# Antibody substitutions against a Paenibacillus BON domain-containing protein

## How does the starting design sit?

The starting design is an antibody Fv directed at a BON domain-containing protein from Paenibacillus, whose sequence here may cover only one domain.

Target: MSPVEINASFHNEQEAQEALHKLQALRVVEVGGLNESGLLTATVDESVADRAMRLIEQVGGSISSDLM

Starting design: VH: QVQLVQSGAEVKKPGSSVKVSCKASGGSLKWDNISWVRQAPGQGLEWMGWIIADDDDTNYAQKFQGRVIITADESSNTAYMELNSLKSEDTAVYYCAKLNYDDVKKGGKYFLDPSMIWGQGTMVTVSS VL: DIVLTQTPLSLPVSLGDQASISCRSSQSLSDSLANQGRHWYLQKPGQSPKLLIYKASNRASGVPDRFSGSGSGTDFTLKISRVEAEDLGVYFCSQIGSETRETFGAGTKLELK

Modelled complex:
């Protein structure tokens, strides 16, 4: 199993907080944090990476490696 | 302040089914993992599965695949575990549990500070 | 599924002793995530289990600093520096594996000699 790094941005704080809580619900997730600019970083196990990305997108997040 | 209150003890015959409820008060189940764990008398803990209520996403222990159904009803803030085709070996206390996360802001970032909340347990006895 | 081997199964102590409980997983998550799925619980007689240590080494809220945890490779360990009467009970390790499936160790009963 291999780690997958996810970087995501959100339109507002509520979307970002929802994503943060749901990612932690997967329990094999290391969340690097969510900053005031709405940037979330997380490292997940490969077995749940698709689930984590879908979860982020369902709450309105955008996944990108370019987010700073 | 979040509490999980489970339904009362049940006595069941082999071959029947049981559905245990787990109601949250003082907070929502919506975004969190709700896990079900059982403990046979004098024995250890055995994980059965979890649900993320908002997504209806579930995962079950391989031992219980095909026999267990975990559901959630967001309108009543209640999770359920149904175990079918009961055997005497299913006699146990059944617990629900959730990780509860509080938001913590530090250095311009939000973090989650976990705590764990368990229901009081529901004794299910399977005997003829 | 991951199999956890928890040792010892019974640990008789005198108050004030150090105690050490070990768990070994049959396989681990990736090197960077191994400890994220490792937890310890204490169950006192007649009570629901209580989270003691999460993510291998973090004490849950309200847990005294005499408890510590560590993990490396397939092994993780709980230590109690000075056992007190309130620490008696059954300790369970757990490991969350791929596909978020959780496995518990068989338990270690910490009891007075």
């Amino acid at each position: 199993m291999s780690p997958v790094e996810i970087n995501a941005s959100f339109h507002n704080e509520q979307e970002a907080q929802e994503a943060l809580h749901k990612l932690q619900a997967l329990r094999v997730v290391e969340v690097g944090g969510l900053n005031e600019s709405g940037l979330l970083t997380a490292t997940v196990d490969e077995s749940v990476a698709d689930r984590a990305m879908r979860l982020i997108e369902q709450v309105g997040g955008s996944i990108s490696s370019d987010l700073m | 302040q979040v509490q999980l209150v489970q339904s009362g003890a049940e006595v069941k015959k082999p071959g029947s089914s049981v559905k245990v409820s787990c109601k949250a008060s003082g907070g929502s189940l919506k975004w969190d993992n709700i896990s079900w764990v059982r403990q046979a008398p004098g024995q250890g803990l055995e994980w059965m599965g979890w649900i993320i209520a908002d997504d209806d996403d579930t995962n079950y222990a391989q031992k219980f695949q095909g026999r267990v159904i975990i559901t959630a009803d967001e309108s009543s803030n209640t999770a359920y575990m149904e175990l079918n085709s009961l055997k005497s070996e299913d006699t146990a206390v059944y617990y629900c549990a959730k990780l509860n996360y509080d938001d913590v802001k530090k250095g311009g970032k939000y973090f989650l500070d976990p705590s764990m909340i368990w229901g009081q347990g529901t004794m299910v006895t399977v005997s003829s | 599924d991951i199999v956890l081997t928890q040792t010892p199964l019974s640990l008789p102590v005198s108050l004030g002793d150090q105690a050490s409980i070990s768990c070994r997983s049959s396989q681990s998550l990736s090197d960077s995530l191994a400890n994220q799925g490792r937890h310890w619980y204490l169950q006192k007689p007649g009570q629901s289990p209580k989270l003691l240590i999460y993510k291998a080494s973090n004490r849950a809220s309200g847990v005294p600093d005499r408890f510590s945890g560590s993990g490396s490779g397939t092994d993780f360990t709980l230590k109690i520096s000075r056992v007190e009467a309130e620490d008696l009970g059954v300790y369970f390790c757990s490991q969350i594996g791929s596909e978020t499936r959780e496995t518990f160790g068989a338990g270690t009963k910490l009891e007075l000699k």

All structures and binding effects described here are computed, not observed. Numbering runs sequentially along each chain and follows no antibody scheme.

The heavy chain lies along the target helix carrying His21, Lys22 and Gln24, and its CDR-H2 aspartates pair with target Lys22 and Arg51. Target Arg27, in the following loop, sits between the chains and forms a salt bridge with light-chain Glu102. Each mutant is compared with the reference, the best design up to that point.

## Heavy-chain Asp55Trp and Asp57Gln, light-chain Glu102Trp

Is this mutant a poorer binder than the starting design?

Result: Yes, it is predicted to be far poorer and is set aside. The replaced acids formed salt bridges with target Lys22, Arg51 and Arg27, which neutral side chains cannot do. That loss is a plausible cause, though the mutant has no reliable pose to inspect.

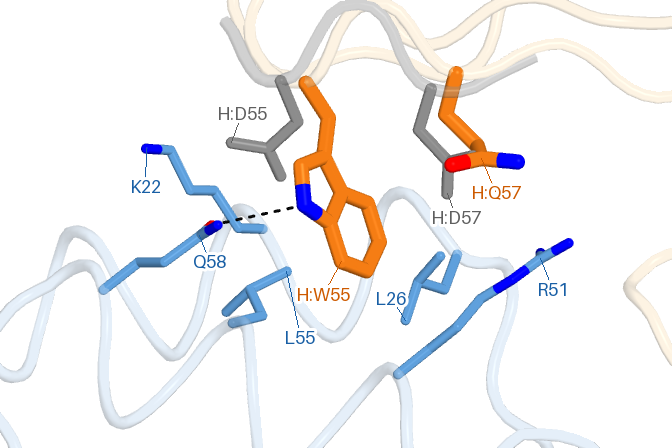
Heavy-chain Asp55Trp and Asp57Gln near target Lys22 and Arg51, with old side chains gray, new ones orange and target residues blue. In every panel, a dashed line is a polar contact in that particular model; the text goes by what most predictions agree on, which may be fewer bonds.

## Heavy-chain Ser35Arg, Asp57Asn and Leu112Met

Would these substitutions compromise the hold on the target?

Result: Yes, severely, by prediction, and the reference stays. Asp57 paired with target Arg51, Leu112 rested on the helix, and Ser35 grazed target Arg27. Removing an acid and adding a bulky positive residue near Arg27 may both hurt, but the pose is too uncertain to tell.

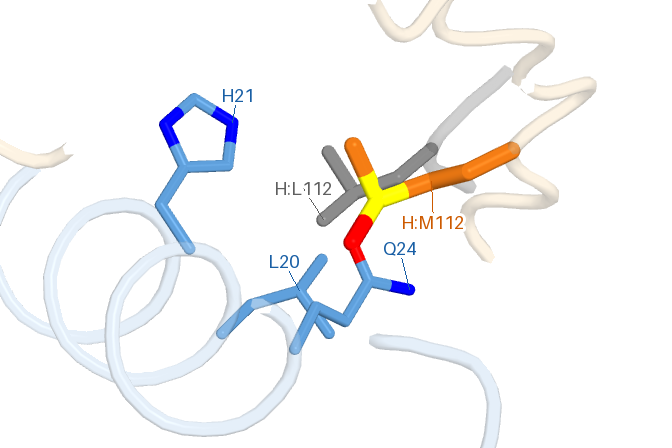
Heavy-chain Leu112Met with target Leu20, His21 and Gln24.

## Heavy-chain Tyr101Asn and Gly108Ala, light-chain Leu33Gly

Do these changes cost any binding?

Result: No, predicted binding holds about level, and the reference is unchanged. Asn101 only brushes target Gln24, where tyrosine packed, and Gly33 gives up leucine's contacts around target Pro3 and Thr43. Ala108 keeps the backbone hydrogen bond to target Glu36. A new salt bridge from light-chain Lys55 to target Glu30 may help compensate.

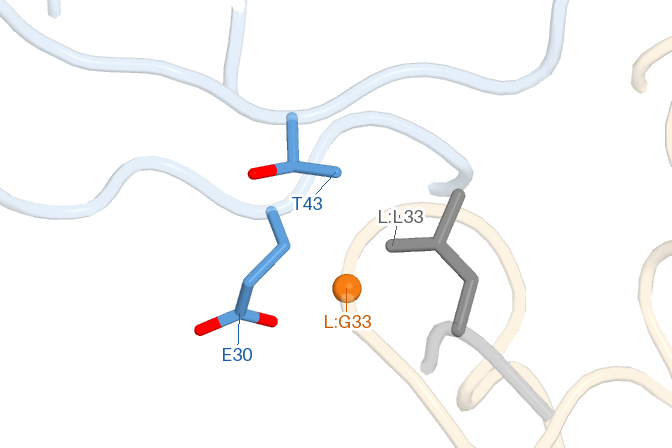
Light-chain Leu33Gly near target Glu30 and Thr43, with the old binder laid onto the new pose.

## Heavy-chain Ile52Val, Asp54Glu and Tyr101Gly

Does this mutant bind more poorly than the reference?

Result: Yes, it is modelled as poorer and is dropped. The shorter Val52 loses target Ala25, and Gly101 has no side chain to cover target Gln24. Glu54 keeps the salt bridge to target Lys22 but still sits near the like-charged Glu18. Thinner packing on the helix may be responsible.

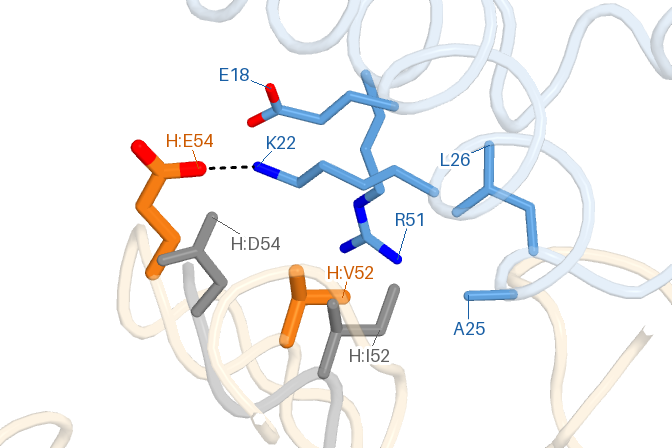
Heavy-chain Asp54Glu and Ile52Val with target Glu18, Lys22 and Ala25.

## Heavy-chain Leu99Gln and Tyr101Leu, light-chain Ser32Arg

Are these substitutions likely to loosen the hold?

Result: Unlikely; the hold is predicted to tighten, and this becomes the reference. In CDR-H3, Gln99 trades packing on target Arg27 for a hydrogen bond to the Gln24 backbone, while Leu101 covers target His21 as well as Gln24. In CDR-L1, serine hardly reached target Glu30, whereas the long, positive Arg32 forms a salt bridge with it and hydrogen-bonds to target Thr43. Any of these could contribute.

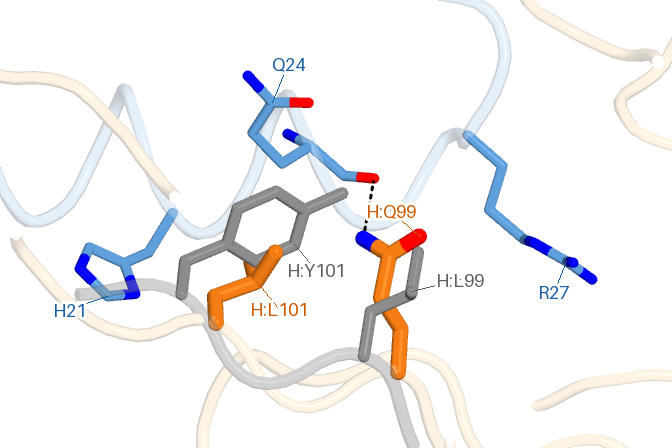
Heavy-chain Tyr101Leu and Leu99Gln with target His21, Gln24 and Arg27.

## Heavy-chain Trp31Tyr and Tyr110Trp, light-chain Ser98Pro

Is any binding lost with these changes?

Result: No, computed binding improves, and the mutant is the new reference. Tyr31, in CDR-H1, keeps tryptophan's packing on target His21 and Lys22 and adds a hydrogen bond to Glu18. Trp110 gives up tyrosine's hydrogen bond to target Glu13 and lays its larger ring on Gln17 and Leu20. Pro98 exchanges a hydrogen bond to target Ser47 for packing on Met1. Their separate effects are unknown.

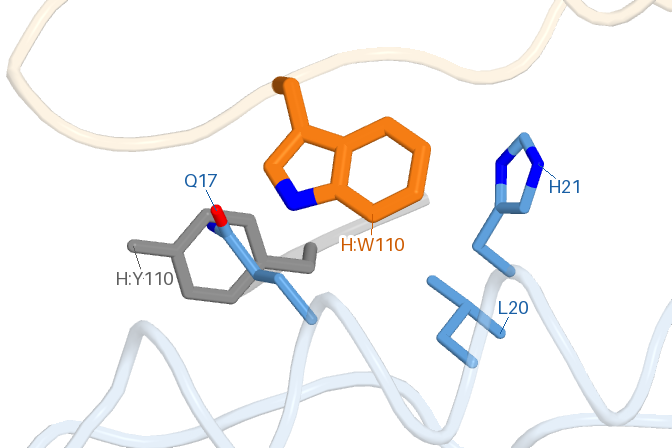
Heavy-chain Tyr110Trp with target Gln17, Leu20 and His21, the old binder laid onto the new pose.

## Light-chain Glu99Leu and Thr100Ile

Is this CDR-L3 mutant a poorer binder?

Result: No, it is predicted to be better, and both substitutions carry forward. Leu99 meets target Ser47 just as glutamate did, so the charge seems dispensable. Ile100 loses threonine's hydrogen bond to the target Leu26 backbone but extends its packing from Leu26 and Arg27 to Val48. This largely nonpolar patch appears to suit a hydrophobic side chain.

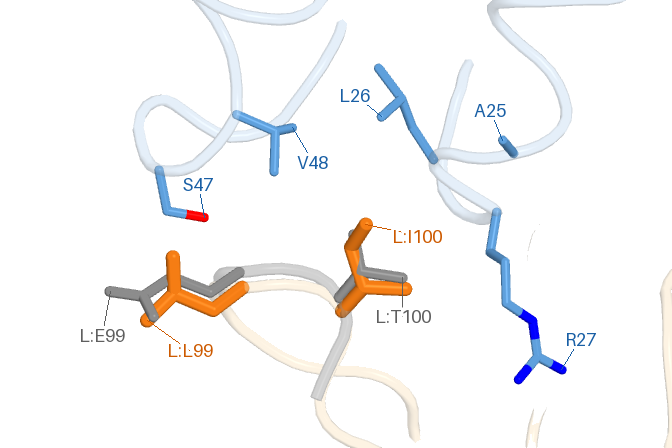
Light-chain Thr100Ile and Glu99Leu with target Leu26, Arg27, Ser47 and Val48.

## Heavy-chain Asp55Ser and Trp110Glu, light-chain Lys55Arg

Would this combination weaken the grip?

Result: Yes, a weaker grip is expected, and the reference stands. In the reference, Trp110 spreads across target Ala16, Leu20, Leu34 and Leu40, and heavy-chain Asp55 pairs with target Arg51. Light-chain Lys55 only skims target Val29. None of the replacements makes steady contact, so both packing and a salt bridge disappear.

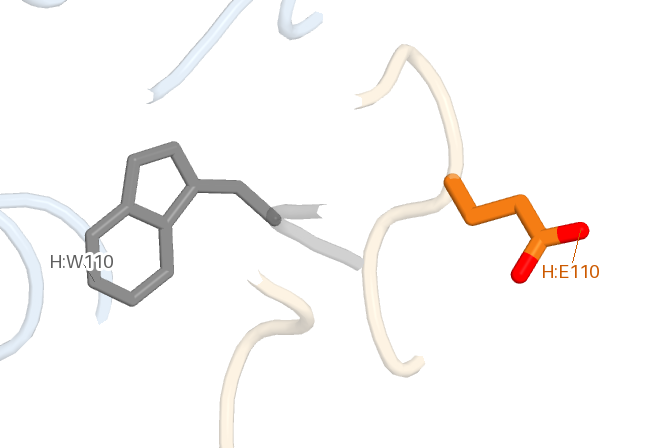
Heavy-chain Trp110Glu, with the old binder laid onto the new pose and no target residue close enough to draw.

## Heavy-chain Ile52Leu, Lys109Ser and Trp110Asp

Do these substitutions come at a cost in binding?

Result: No clear cost is predicted, and the reference is retained. Leu52 packs on target Ala25 and Arg51 as isoleucine did. Ser109 loses target Leu34, and Asp110 abandons the whole tryptophan patch. The contacts do not explain the level outcome, which suggests that Trp110 is not indispensable.

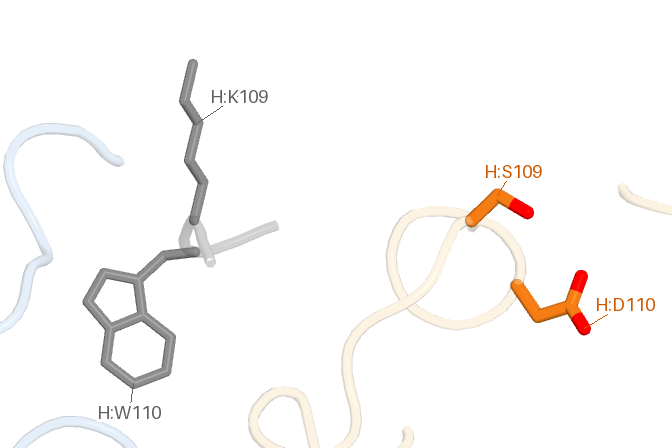
Heavy-chain Trp110Asp and Lys109Ser, with the old binder laid onto the new pose and no target residue near enough to show.

## Heavy-chain Asp57Glu, light-chain Glu102Trp

Is this mutant a weaker binder than the reference?

Result: Yes, far weaker by prediction, so it is discarded. Glu57 preserves the salt bridge to target Arg51. Trp102 loses the one to target Arg27, and heavy-chain Asn33 also slips off that arginine. This points toward position 102, though neither change is tested alone.

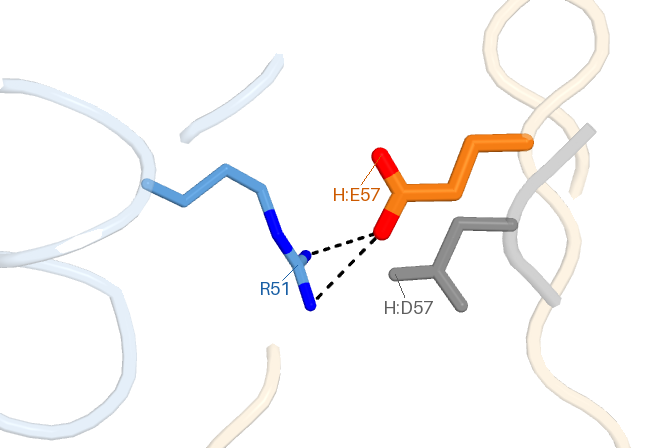
Heavy-chain Asp57Glu with target Arg51.

## Heavy-chain Ile52Glu, light-chain Ser30Ile and Ile100Leu

Would these changes undermine the hold?

Result: Yes, the modelled hold suffers greatly, and the reference remains. Ile52 packed on target Ala25 and Arg51, Ile100 sat against Leu26 and Val48, and Ser30 was peripheral. A charge against Ala25 or a differently branched side chain at 100 could fit badly, but no dependable pose emerges.

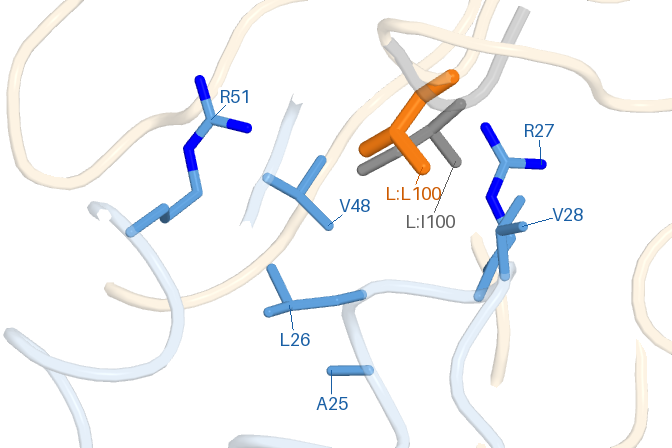
Light-chain Ile100Leu with target Leu26, Arg27 and Val48.

## Heavy-chain Tyr31Asp, Gln99Gly and Trp110Tyr

Does this set give up any binding?

Result: Yes, a large loss is predicted, and none of it is kept. Asp31 removes the ring from target His21 and Lys22 and may be repelled by Glu18. Gln99 made only slight contact, while Tyr110 shrinks a broad packing surface. Without a trustworthy pose, the cause stays open.

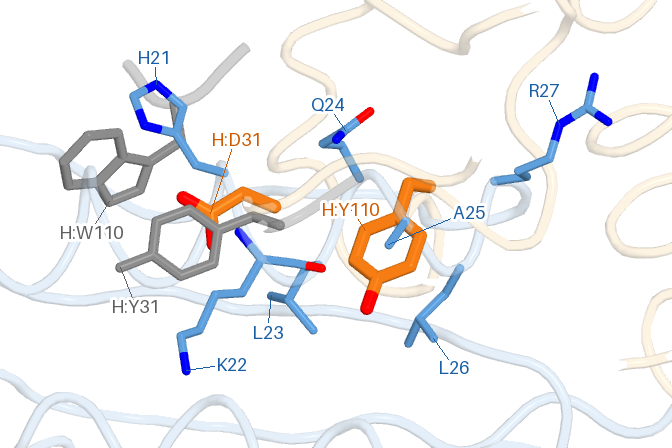
Heavy-chain Trp110Tyr and Tyr31Asp with target His21 through Arg27, the mutant laid onto the earlier design's pose.

## Heavy-chain Asp32Gln and Leu112Met, light-chain Ser30Lys

Is this mutant a poorer binder?

Result: No, it is computed to be roughly equivalent, and the reference stays. Gln32 keeps the hydrogen bond to target Gln24, and the similarly hydrophobic Met112 still covers target Leu20, Val29 and Val31. Lys30 makes no lasting contact where serine made little.

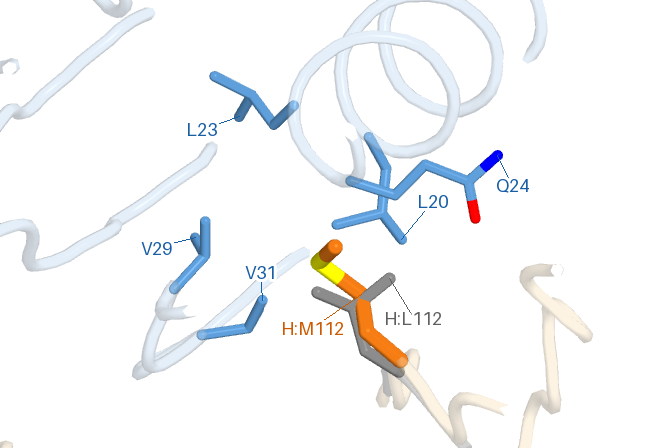
Heavy-chain Leu112Met with target Leu20, Gln24, Val29 and Val31.

## Heavy-chain Lys105Leu and Lys109Arg, light-chain Leu33Lys

Are these substitutions likely to compromise the hold?

Result: Yes, a far weaker hold is predicted, and they are dropped. Leu105 cannot keep lysine's salt bridge to target Glu13, while Arg109 retains the charge of a lysine that lay on target Leu34. Lys33 puts a charge where leucine met target Met1, Pro3 and Val28, which may be more disruptive than the earlier glycine. The pose is too uncertain to confirm this.

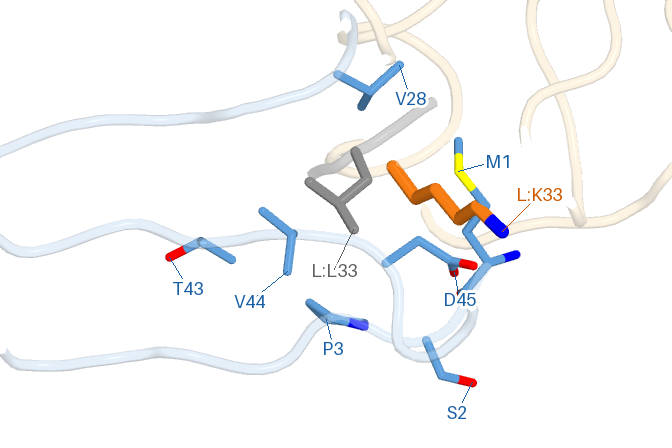
Light-chain Leu33Lys with target Met1, Pro3, Val28 and Asp45, the mutant laid onto the earlier design's pose.

## Heavy-chain Gly108Gln, light-chain Pro98Leu and Ile100Glu

Do these changes cost us binding?

Result: Yes, much of the predicted binding is lost, and the reference holds. Gln108 replaces glycine's backbone bond to target Asn35 with a bond to the Glu36 backbone. Leu98 only grazes target Met1, where proline packed. Glu100 hydrogen-bonds to the target Val28 backbone but leaves Arg27 and Val48, and its charge probably suits this patch poorly.

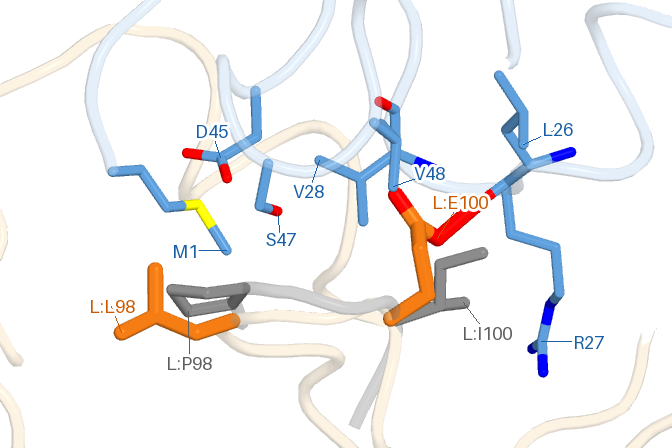
Light-chain Ile100Glu and Pro98Leu with target Met1, Leu26, Val28 and Val48.

## Heavy-chain Ile52Val, light-chain Gly37Glu

Does this mutant bind less well than the reference?

Result: Yes, far less well by prediction, and it is not adopted. Val52 keeps target Ala25 but loses Arg51. Glu37, replacing a CDR-L1 glycine that skimmed target Val28, gains a salt bridge to Arg27. However, heavy-chain Asn33 stops packing on that arginine and heavy-chain Trp110 loses its hydrogen bonds, so the new pair may come at the expense of the wider fit.

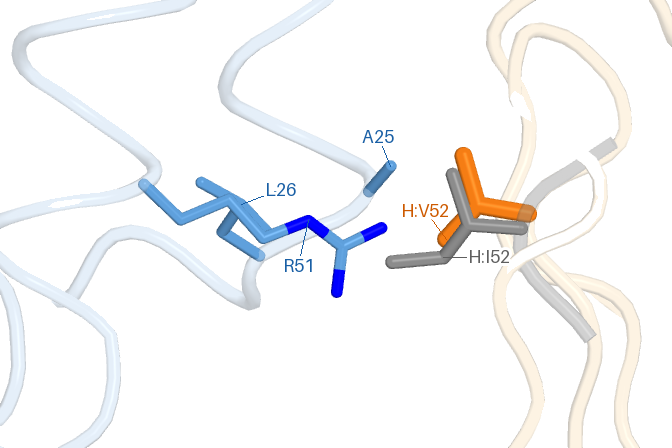
Heavy-chain Ile52Val with target Ala25, Leu26 and Arg51.

## What does this target want from a binder?

The best design overall is predicted to bind far better than the start, with a confidently modelled interface. It carries heavy-chain Trp31Tyr, Leu99Gln, Tyr101Leu and Tyr110Trp, and light-chain Ser32Arg, Ser98Pro, Glu99Leu and Thr100Ile.

Final design: VH: QVQLVQSGAEVKKPGSSVKVSCKASGGSLKYDNISWVRQAPGQGLEWMGWIIADDDDTNYAQKFQGRVIITADESSNTAYMELNSLKSEDTAVYYCAKQNLDDVKKGGKWFLDPSMIWGQGTMVTVSS VL: DIVLTQTPLSLPVSLGDQASISCRSSQSLSDRLANQGRHWYLQKPGQSPKLLIYKASNRASGVPDRFSGSGSGTDFTLKISRVEAEDLGVYFCSQIGPLIRETFGAGTKLELK

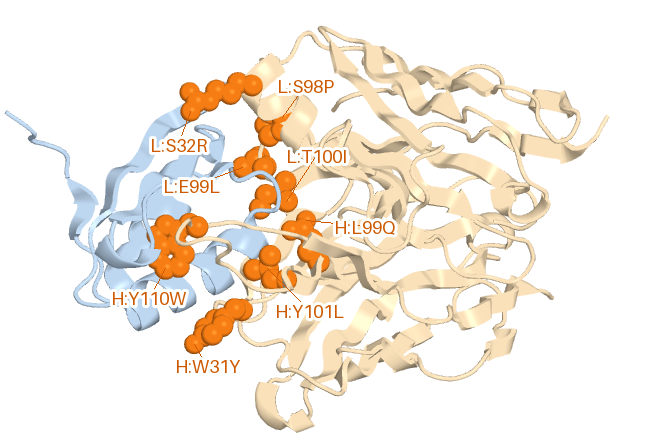
The whole final complex, with the target pale blue, the binder pale orange and side chains that differ from the start as orange spheres.

The predictions favor complementary charges: light-chain Glu102 for target Arg27, heavy-chain acids at 54, 55 and 57 for target Lys22 and Arg51, light-chain Arg32 for target Glu30, and heavy-chain Lys105 for target Glu13.

They also favor close packing. Along the target helix, this means heavy-chain Tyr31 and Leu101, isoleucine or leucine at 52, and leucine or methionine at 112. Heavy-chain Trp110 makes broad contact but can be lost without a clear predicted penalty. On the light chain, Pro98, Leu99 and Ile100 suit the target's Met1, Ser47 and Leu26–Val48 surfaces.

The predictions argue against removing the acids facing the target's arginines, shortening heavy-chain Ile52, or putting charges at heavy-chain 31 and 52 or light-chain 33, 37 and 100. Because every substitution arrives with others, these preferences remain inferences.